Scientist: The surface this nanobody covers is mostly loops, with a few stretches of strand and helix, and it mixes acidic and basic side chains with hydrophobic ones. It belongs to a Knr4/Smi1-like domain-containing protein from Bacillus.

The target sequence is: MTEEEFRAAEKSLRASFPKAYKRLLHKKNPAEIGEWIFFPIREQGRLQKTWDDVIRQNSVCREESMPDDMIVIADNGTGDKLCLKKADGVMEETVYLWDHETAGVELYAAAIGELIENEKE

The starting nanobody is: QGQLVESGGGLVQPGGSLRLSCADAGDISSVIYLAWYRQAPGKERELVARINYEGYIFYADFVKGRFTISRDNAKSTLYLQMNSLKPEDTAMYYCARRDFGSGGGFYWGQGTRVTVSA

Folding the sequences together gives this model.
């Protein structure tokens, strides 16, 4: 993907992604860590595989019960989501779990790097 | 818009084996992944195993080498070989397919029941 494509997502979401998120999606788009499939960054040359992108998941596909400051970045097919918290134009590094049955939000990992390390055992 | 149909569930003693099948799972090259999920009574659905369009496989931690996901592309069939079954494996098992495209194109079947009981 290009830097322009990545910046288009940041502009639409009105926040910059953490460095670890950018590294993950540059390496593989869409990406996966363990059970989690990360929504892709849209690539013009690969629309068939990047159509259901992070922008769509935070707009037309966004759950109404999702807190306004959460940016959805992944799901696992159960209805649950991983999210980053948006504050002051920046998505913070902490990864939260949004529970689809309760609409509750809880700490899941300190950063995306922790998710990667936890899957290396 | 194929319809996923699971089979192969049943009643089995602890330590036993079952092989689950999922018909009409589609062409792996056209999907993000094919997967098995399970849901025990009173619990949330959970991922058991997944094979993605590049052939990478993920297993949930509770599988611990006991289950094997596989696919026969010629038959468009997804399999789950379950060995060393435990009572805690008792659940409805669902085949699932996630397509590329708007809304994620997510499909799953009616499930097949697995009961592990002495």
């Amino acid at each position: 993907m290009t830097e322009e494509e990545f910046r288009a997502a940041e502009k639409s979401l009105r926040a910059s992604f953490p460095k670890a998120y950018k590294r993950l999606l540059h390496k593989k788009n869409p990406a996966e860590i363990g059970e989690w499939i990360f929504f892709p960054i849209r690539e013009q040359g690969r629309l068939q595989k990047t159509w259901d992108d992070v922008i769509r998941q935070n707009s037309v596909c966004r759950e109404e019960s999702m807190p306004d400051d959460m940016i959805v970045i992944a799901d696992n097919g159960t209805g649950d989501k991983l999210c980053l918290k948006k504050a002051d134009g920046v998505m913070e590094e902490t990864v939260y779990l949004w529970d689809h049955e309760t609409a509750g939000v809880e700490l899941y990992a300190a950063a995306i790097g922790e998710l990667i390390e936890n899957e290396k055992e | 818009q194929g319809q996923l149909v699971e089979s192969g569930g049943g009643l089995v003693q602890p330590g036993g084996s079952l092989r689950l099948s999922c018909a009409d799972a589609g062409d792996i090259s056209s999907v993000i992944y094919l997967a098995w999920y399970r849901q025990a009574p009173g619990k949330e659905r959970e991922l058991v195993a997944r094979i993605n369009y590049e052939g990478y496989i993920f297993y949930a931690d509770f599988v611990k080498g006991r289950f094997t996901i596989s696919r026969d592309n010629a038959k468009s069939t997804l399999y789950l070989q379950m060995n060393s079954l435990k009572p805690e494996d008792t659940a409805m098992y669902y085949c699932a397919r996630r397509d590329f495209g708007s809304g994620g194109g997510f499909y799953w079947g009616q499930g097949t029941r697995v009961t592990v009981s002495a």

Colleague: Residues are numbered sequentially along each chain, with no antibody scheme. Every structure and verdict here comes from computation, not from measured binding. Each variant is compared with its parent, the best design so far.

Scientist: Does I32L, in CDR1, bring about stronger binding than the start?

Colleague: Yes, much stronger binding is predicted, and this variant becomes the parent. Isoleucine only grazes target I37, while leucine grazes both P30 and I37. Binder R98 also loses its salt bridge to target D52. Moving the side chain's branch away from the backbone may suit the loop, but these contacts don't explain so large a gain.

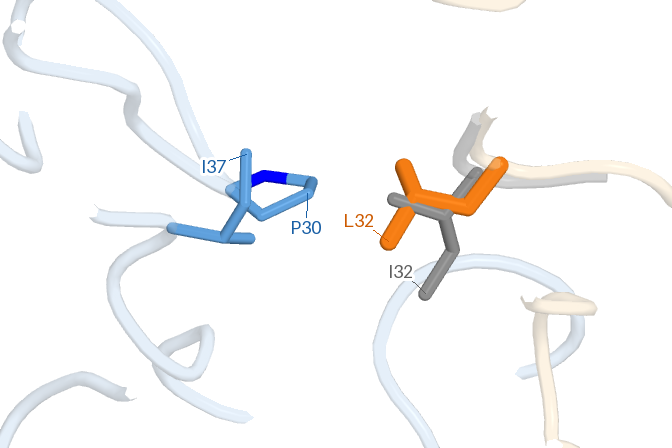
I32L beside target P30 and I37, with the old side chain gray, the new one orange and target residues blue. Each close-up shows one of several predicted models, with close polar atoms joined by dashes; the discussion ignores those that don't recur across predictions.

Scientist: How would you classify Y33R with Y53R: affinity-enhancing, affinity-reducing or neutral?

Colleague: Strongly affinity-reducing, by prediction. In the parent, binder Y33 rests against target I37, and Y53 in CDR2 brushes target K28 and K49. The variant can't be placed reliably, so its contacts are unknown. Losing a ring beside isoleucine or bringing positive charge near two lysines could each hurt.

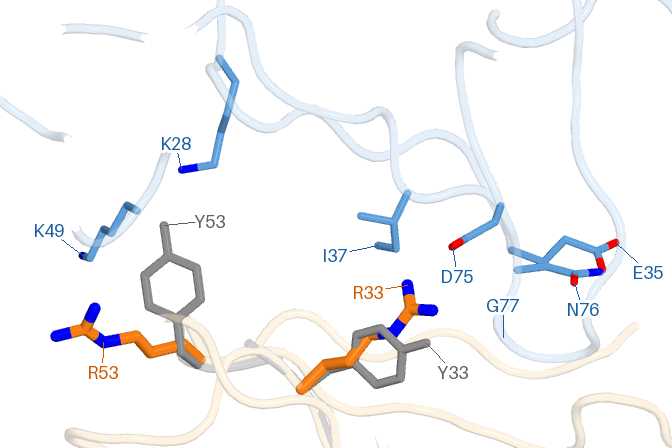
Y33R and Y53R laid onto the parent's pose, near target K28, I37 and K49.

Scientist: Would the Y56S variant bind less well than the parent?

Colleague: No, it should bind about as well, according to the model, and the parent stays. This CDR2 tyrosine lies against target E32, whereas serine makes no lasting contact. That bit of packing appears dispensable.

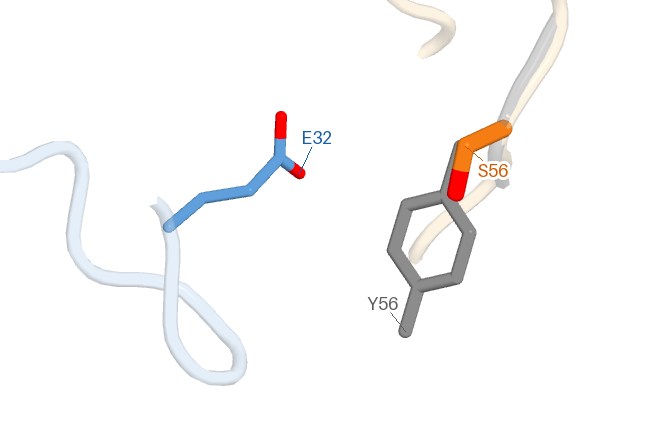
Y56S beside target E32.

Scientist: Would R50W with G103R count as affinity-maturing?

Colleague: No, the pair sharply erodes predicted affinity. Binder R50, in CDR2, forms a salt bridge with target E32 and hydrogen bonds to the backbone of G34 and E35. Tryptophan lies against target E32 and I37 but makes none of those bonds. In CDR3, position 103 trades light contact with target W51 and D52 for packing against C61. The lost polar bonds are a plausible cause, though either swap could contribute.

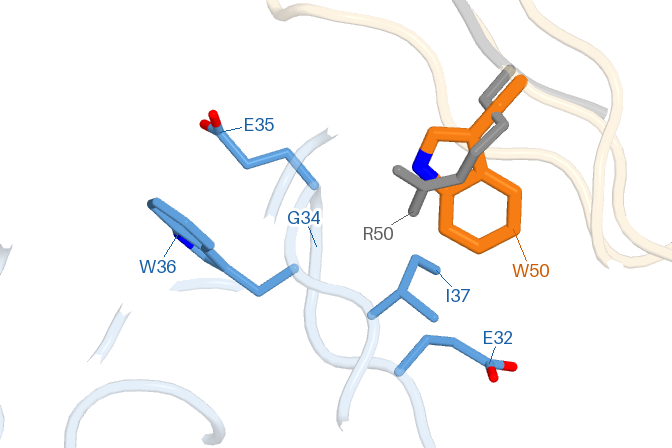
R50W among target E32, G34, E35, W36 and I37.

Scientist: Is binding worse or better with Y33I and R98Y?

Colleague: Worse, in the prediction. Isoleucine 33 keeps contact with target I37 and adds E32. In CDR3, tyrosine 98 leans on target I37 and gives up arginine's salt bridge to D75. Binder F100 gains packing against target P30, I37 and P40, apparently too little to compensate. The two swaps' effects can't be separated.

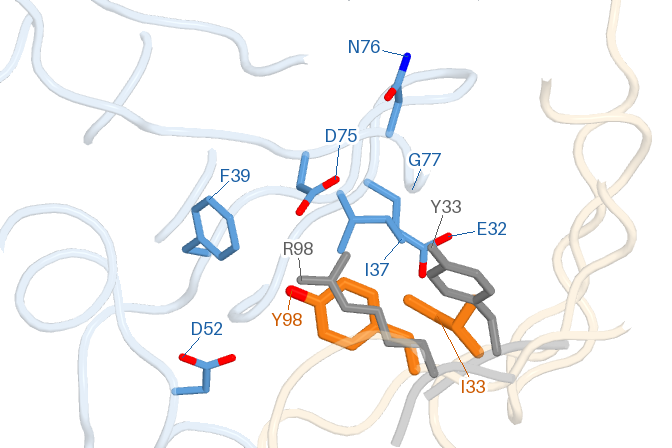
Y33I and R98Y with target E32, I37, D52 and D75.

Scientist: Do L32Y and G101D together give stronger binding than the parent?

Colleague: Yes, stronger binding is predicted, and both swaps pass into the new parent. Where leucine only grazed the surface, tyrosine packs against target P30 and K49 and hydrogen bonds to R46 and the K49 backbone. A ring tipped with a hydroxyl suits that mix of nonpolar and polar partners. Binder D101, much like the glycine, only skims target Q48 and W51, now with D52 too.

The nanobody also shifts. Its S30 backbone bonds to target K49 and its Y33 to target E32, while its R50 loses the salt bridge to that glutamate. The contacts point toward the tyrosine, but the gain belongs to the pair.

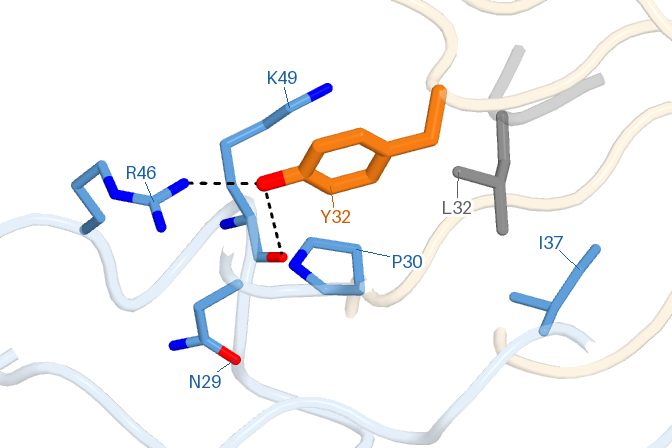
L32Y with target P30, I37, R46 and K49.

Scientist: Is F58L enhancing, reducing or neutral for affinity?

Colleague: Affinity-reducing, as modelled. This CDR2 phenylalanine covers target G34 and E35, and leucine reaches only E35. Glycine leaves its backbone exposed, so a flat ring probably fits there better than a branched chain.

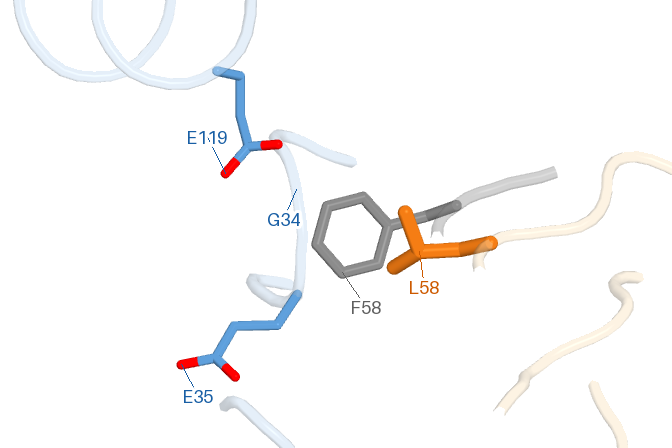
F58L near target G34, E35 and E119.

Scientist: Would F100S bind less well than the parent?

Colleague: Yes, far less well, the prediction says. In CDR3, F100 nestles among target P30, I37, F39, P40 and D52, and its backbone bonds to those of W51 and D52. Serine instead bonds to the target's Q48 backbone and touches K49. The bond from binder G105 to target D52 also goes. The ring likely anchors the loop in a hydrophobic patch that serine cannot fill.

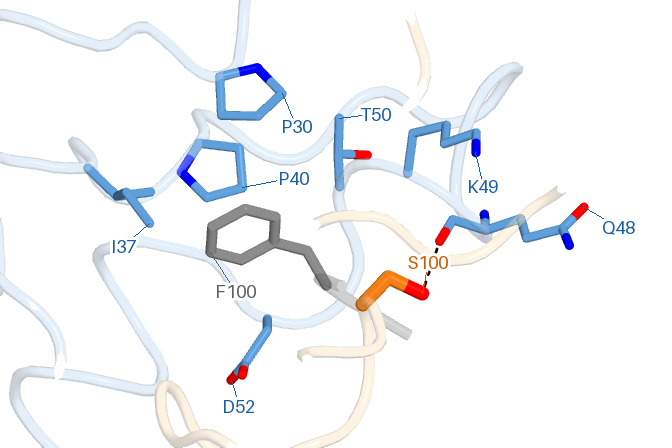
F100S with target P30, I37, P40, Q48, K49 and D52.

Scientist: Would V31D with R98I mature affinity?

Colleague: No, computed affinity stays flat, so the parent is kept. Binder position 31 just brushes target K49 either way. Isoleucine 98 gives up salt bridges to target D52 and D75 and rests on I37, while binder F106 gains contact with D75. New packing may offset the loss, or the bridges may be worth little, since pairing charges means stripping water from them.

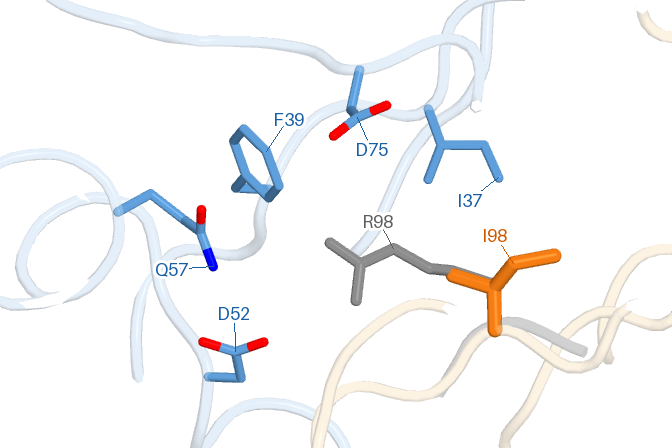
R98I among target I37, F39, D52 and D75.

Scientist: Does Y32I make binding worse or better?

Colleague: Much worse, by prediction. Isoleucine retains only a faint touch on target P30, losing the K49 packing and the hydrogen bonds to R46 and K49. Binder S30 loses its bond to K49 too. This single swap shows that the model prefers tyrosine to isoleucine here, though it doesn't tell us what binder D101 adds.

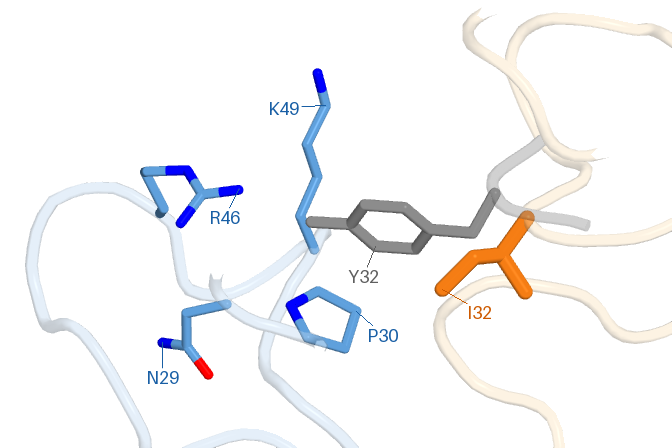
Y32I beside target N29, P30, R46 and K49.

Scientist: Does Y33H strengthen binding over the parent?

Colleague: No, predicted binding weakens. Histidine still meets target I37 but loses tyrosine's hydrogen bond and packing with target E32. The shorter side chain seems to span the two less well. Binder R50 regains its salt bridge to that glutamate without making up the difference.

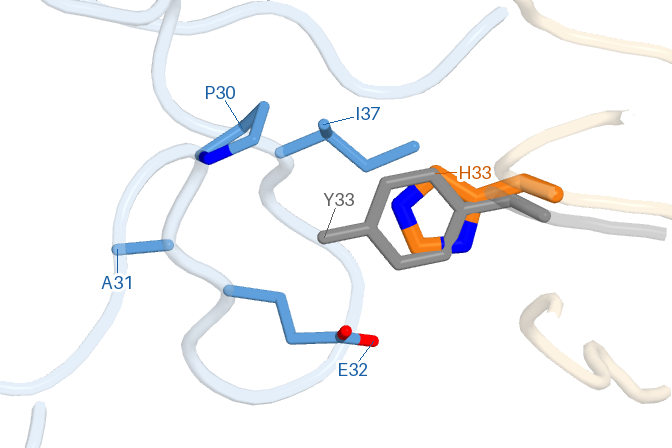
Y33H with target P30, A31, E32 and I37.

Scientist: And how would you classify Y32I and Y33H combined?

Colleague: Strongly affinity-reducing in the model. Isoleucine 32 has no stable contact, leaving target P30, R46 and K49 without the tyrosine. Histidine 33 touches target I37 and this time does hydrogen bond to E32, so that bond alone appears unable to rescue the loop.

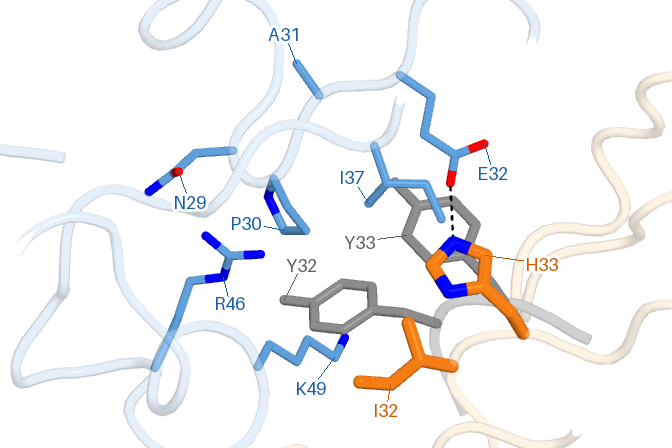
Y32I and Y33H with target P30, E32, I37, R46 and K49.

Scientist: Would the F106L variant bind less well?

Colleague: No, it is expected to bind about as well, and the parent stays. Both side chains at this CDR3 position sit against target G77, so the contact apparently needs no ring. Elsewhere, binder Y32 takes over from Y33 in bonding to target E32.

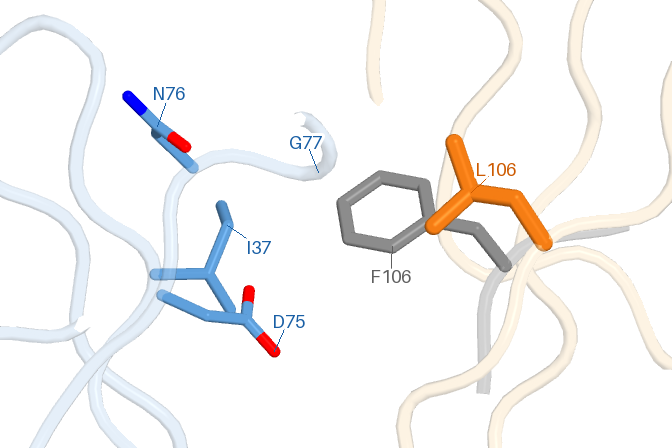
F106L near target I37, D75, N76 and G77.

Scientist: Is V31I with R50T an affinity-maturing change?

Colleague: No, modelled affinity falls steeply. Isoleucine 31 loses valine's slight touch on target K49. Threonine 50 holds on to nothing, where arginine lay against target E32 and I37 and bonded to the G34 and E35 backbone. Threonine is probably too short to reach, although this pair doesn't isolate it.

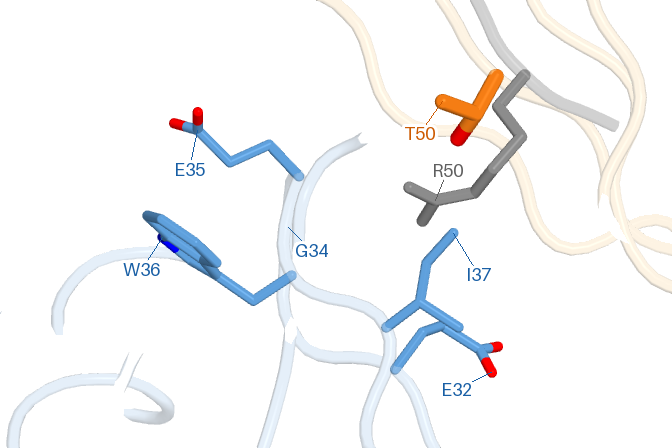
R50T with target E32, G34, E35, W36 and I37.

Scientist: Is binding worse or better with Y32Q and Y33R?

Colleague: Far worse, as computed, and no dependable arrangement of the complex emerges. The parent's two tyrosines together cover target P30, E32, I37, R46 and K49. Glutamine and arginine can form hydrogen bonds, but their flexible chains presumably substitute poorly for the rings.

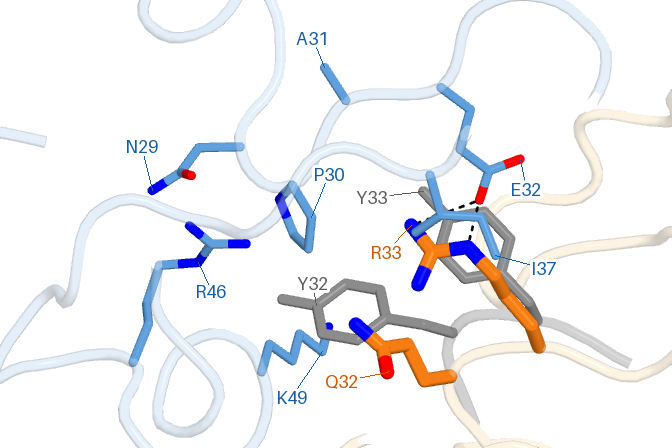
Y32Q and Y33R with target P30, E32, I37, R46 and K49.

Scientist: Do F58T and G105N bring about stronger binding?

Colleague: No, predicted binding weakens greatly. Threonine 58 only skims target E32 and G34, where the ring covered G34 and E35. Asparagine 105, in CDR3, loses glycine's backbone bond to target D52. The nanobody shifts, and its S30 and R45 lose hydrogen bonds as well. The missing ring, the loss of glycine's backbone freedom, or both could be responsible.

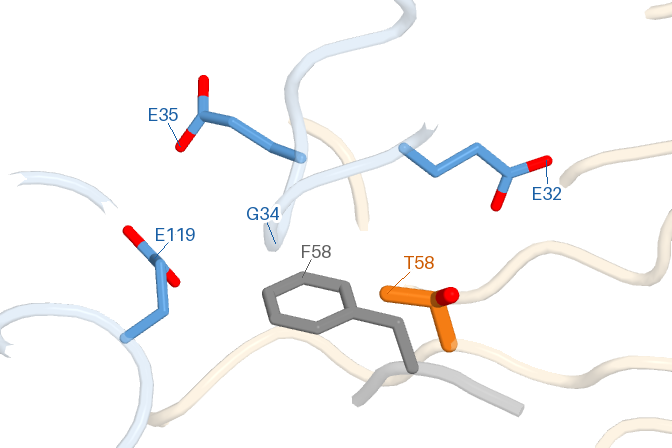
F58T near target E32, G34, E35 and E119.

Scientist: Where does Y33E fall: enhancing, reducing or neutral?

Colleague: It reduces predicted affinity. Glutamate keeps contact with target I37 but loses the bond and packing with target E32, which it may repel. Binder R98 also loses its bridge to target D52. As with histidine, touching I37 doesn't seem enough to replace tyrosine.

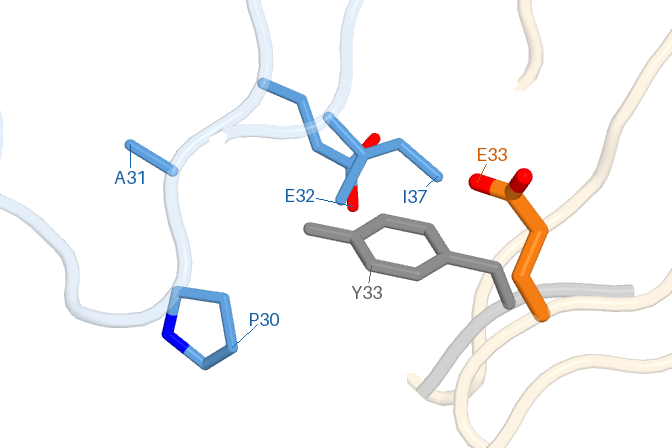
Y33E beside target P30, A31, E32 and I37.

Scientist: Would R50K bind less well than the parent?

Colleague: Yes, less well in the prediction. Lysine makes a salt bridge with target E32, touches E35 and keeps the G34 backbone bond, but loses the E35 backbone bond and the I37 packing. Positive charge alone seems insufficient. Arginine's broad, flat tip can donate hydrogen bonds in several directions while also packing.

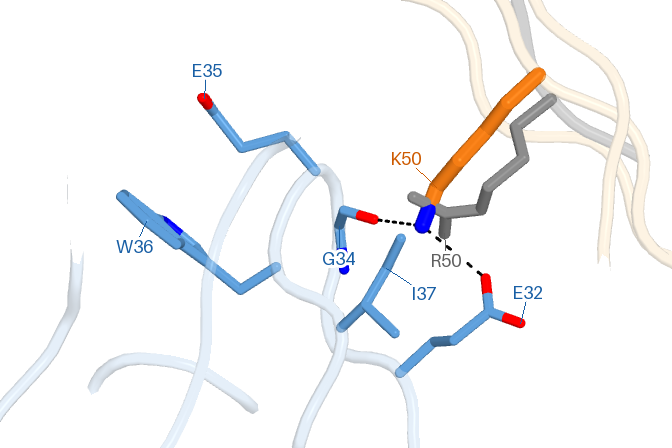
R50K among target E32, G34, E35, W36 and I37.

Scientist: Which design ranks highest overall?

Colleague: The variant from L32Y and G101D, which differs from the start by I32Y and G101D. It is predicted to bind far better than the start, with a confidently modelled interface.

Its sequence is: QGQLVESGGGLVQPGGSLRLSCADAGDISSVYYLAWYRQAPGKERELVARINYEGYIFYADFVKGRFTISRDNAKSTLYLQMNSLKPEDTAMYYCARRDFDSGGGFYWGQGTRVTVSA

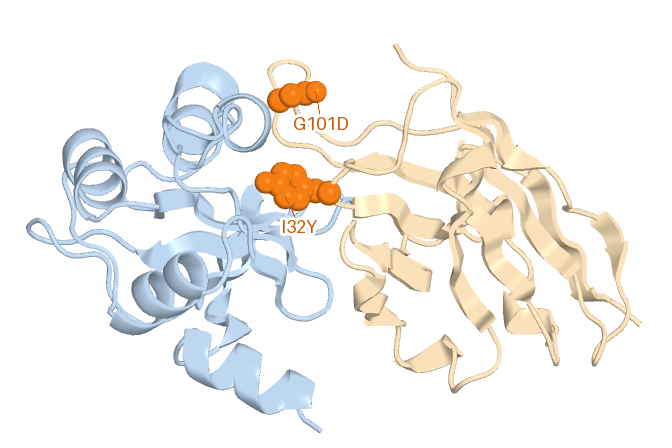
The whole final complex, with the target pale blue, the binder pale orange and side chains that differ from the start as orange spheres.

Scientist: So what does this target want from a binder?

Colleague: The predictions favor aromatic rings supported by hydrogen bonds, many to the target's backbone. In CDR1, that means tyrosine at 32 for target P30, R46 and K49, and tyrosine at 33 for target E32 and I37. In CDR2, they favor arginine at 50 and phenylalanine at 58, both addressing the target's G34 and E35 loop. In CDR3, they favor phenylalanine at 100 in the patch formed by target P30, I37, F39 and P40.

Binder positions 56 and 106 tolerate the smaller side chains tried, and V31D with R98I is tolerated as a pair. The separate value of binder D101 is unresolved, as is that of the glycines at 103 and 105. The predictions argue against shrinking or removing the four key rings, or replacing binder R50, even with another positive charge.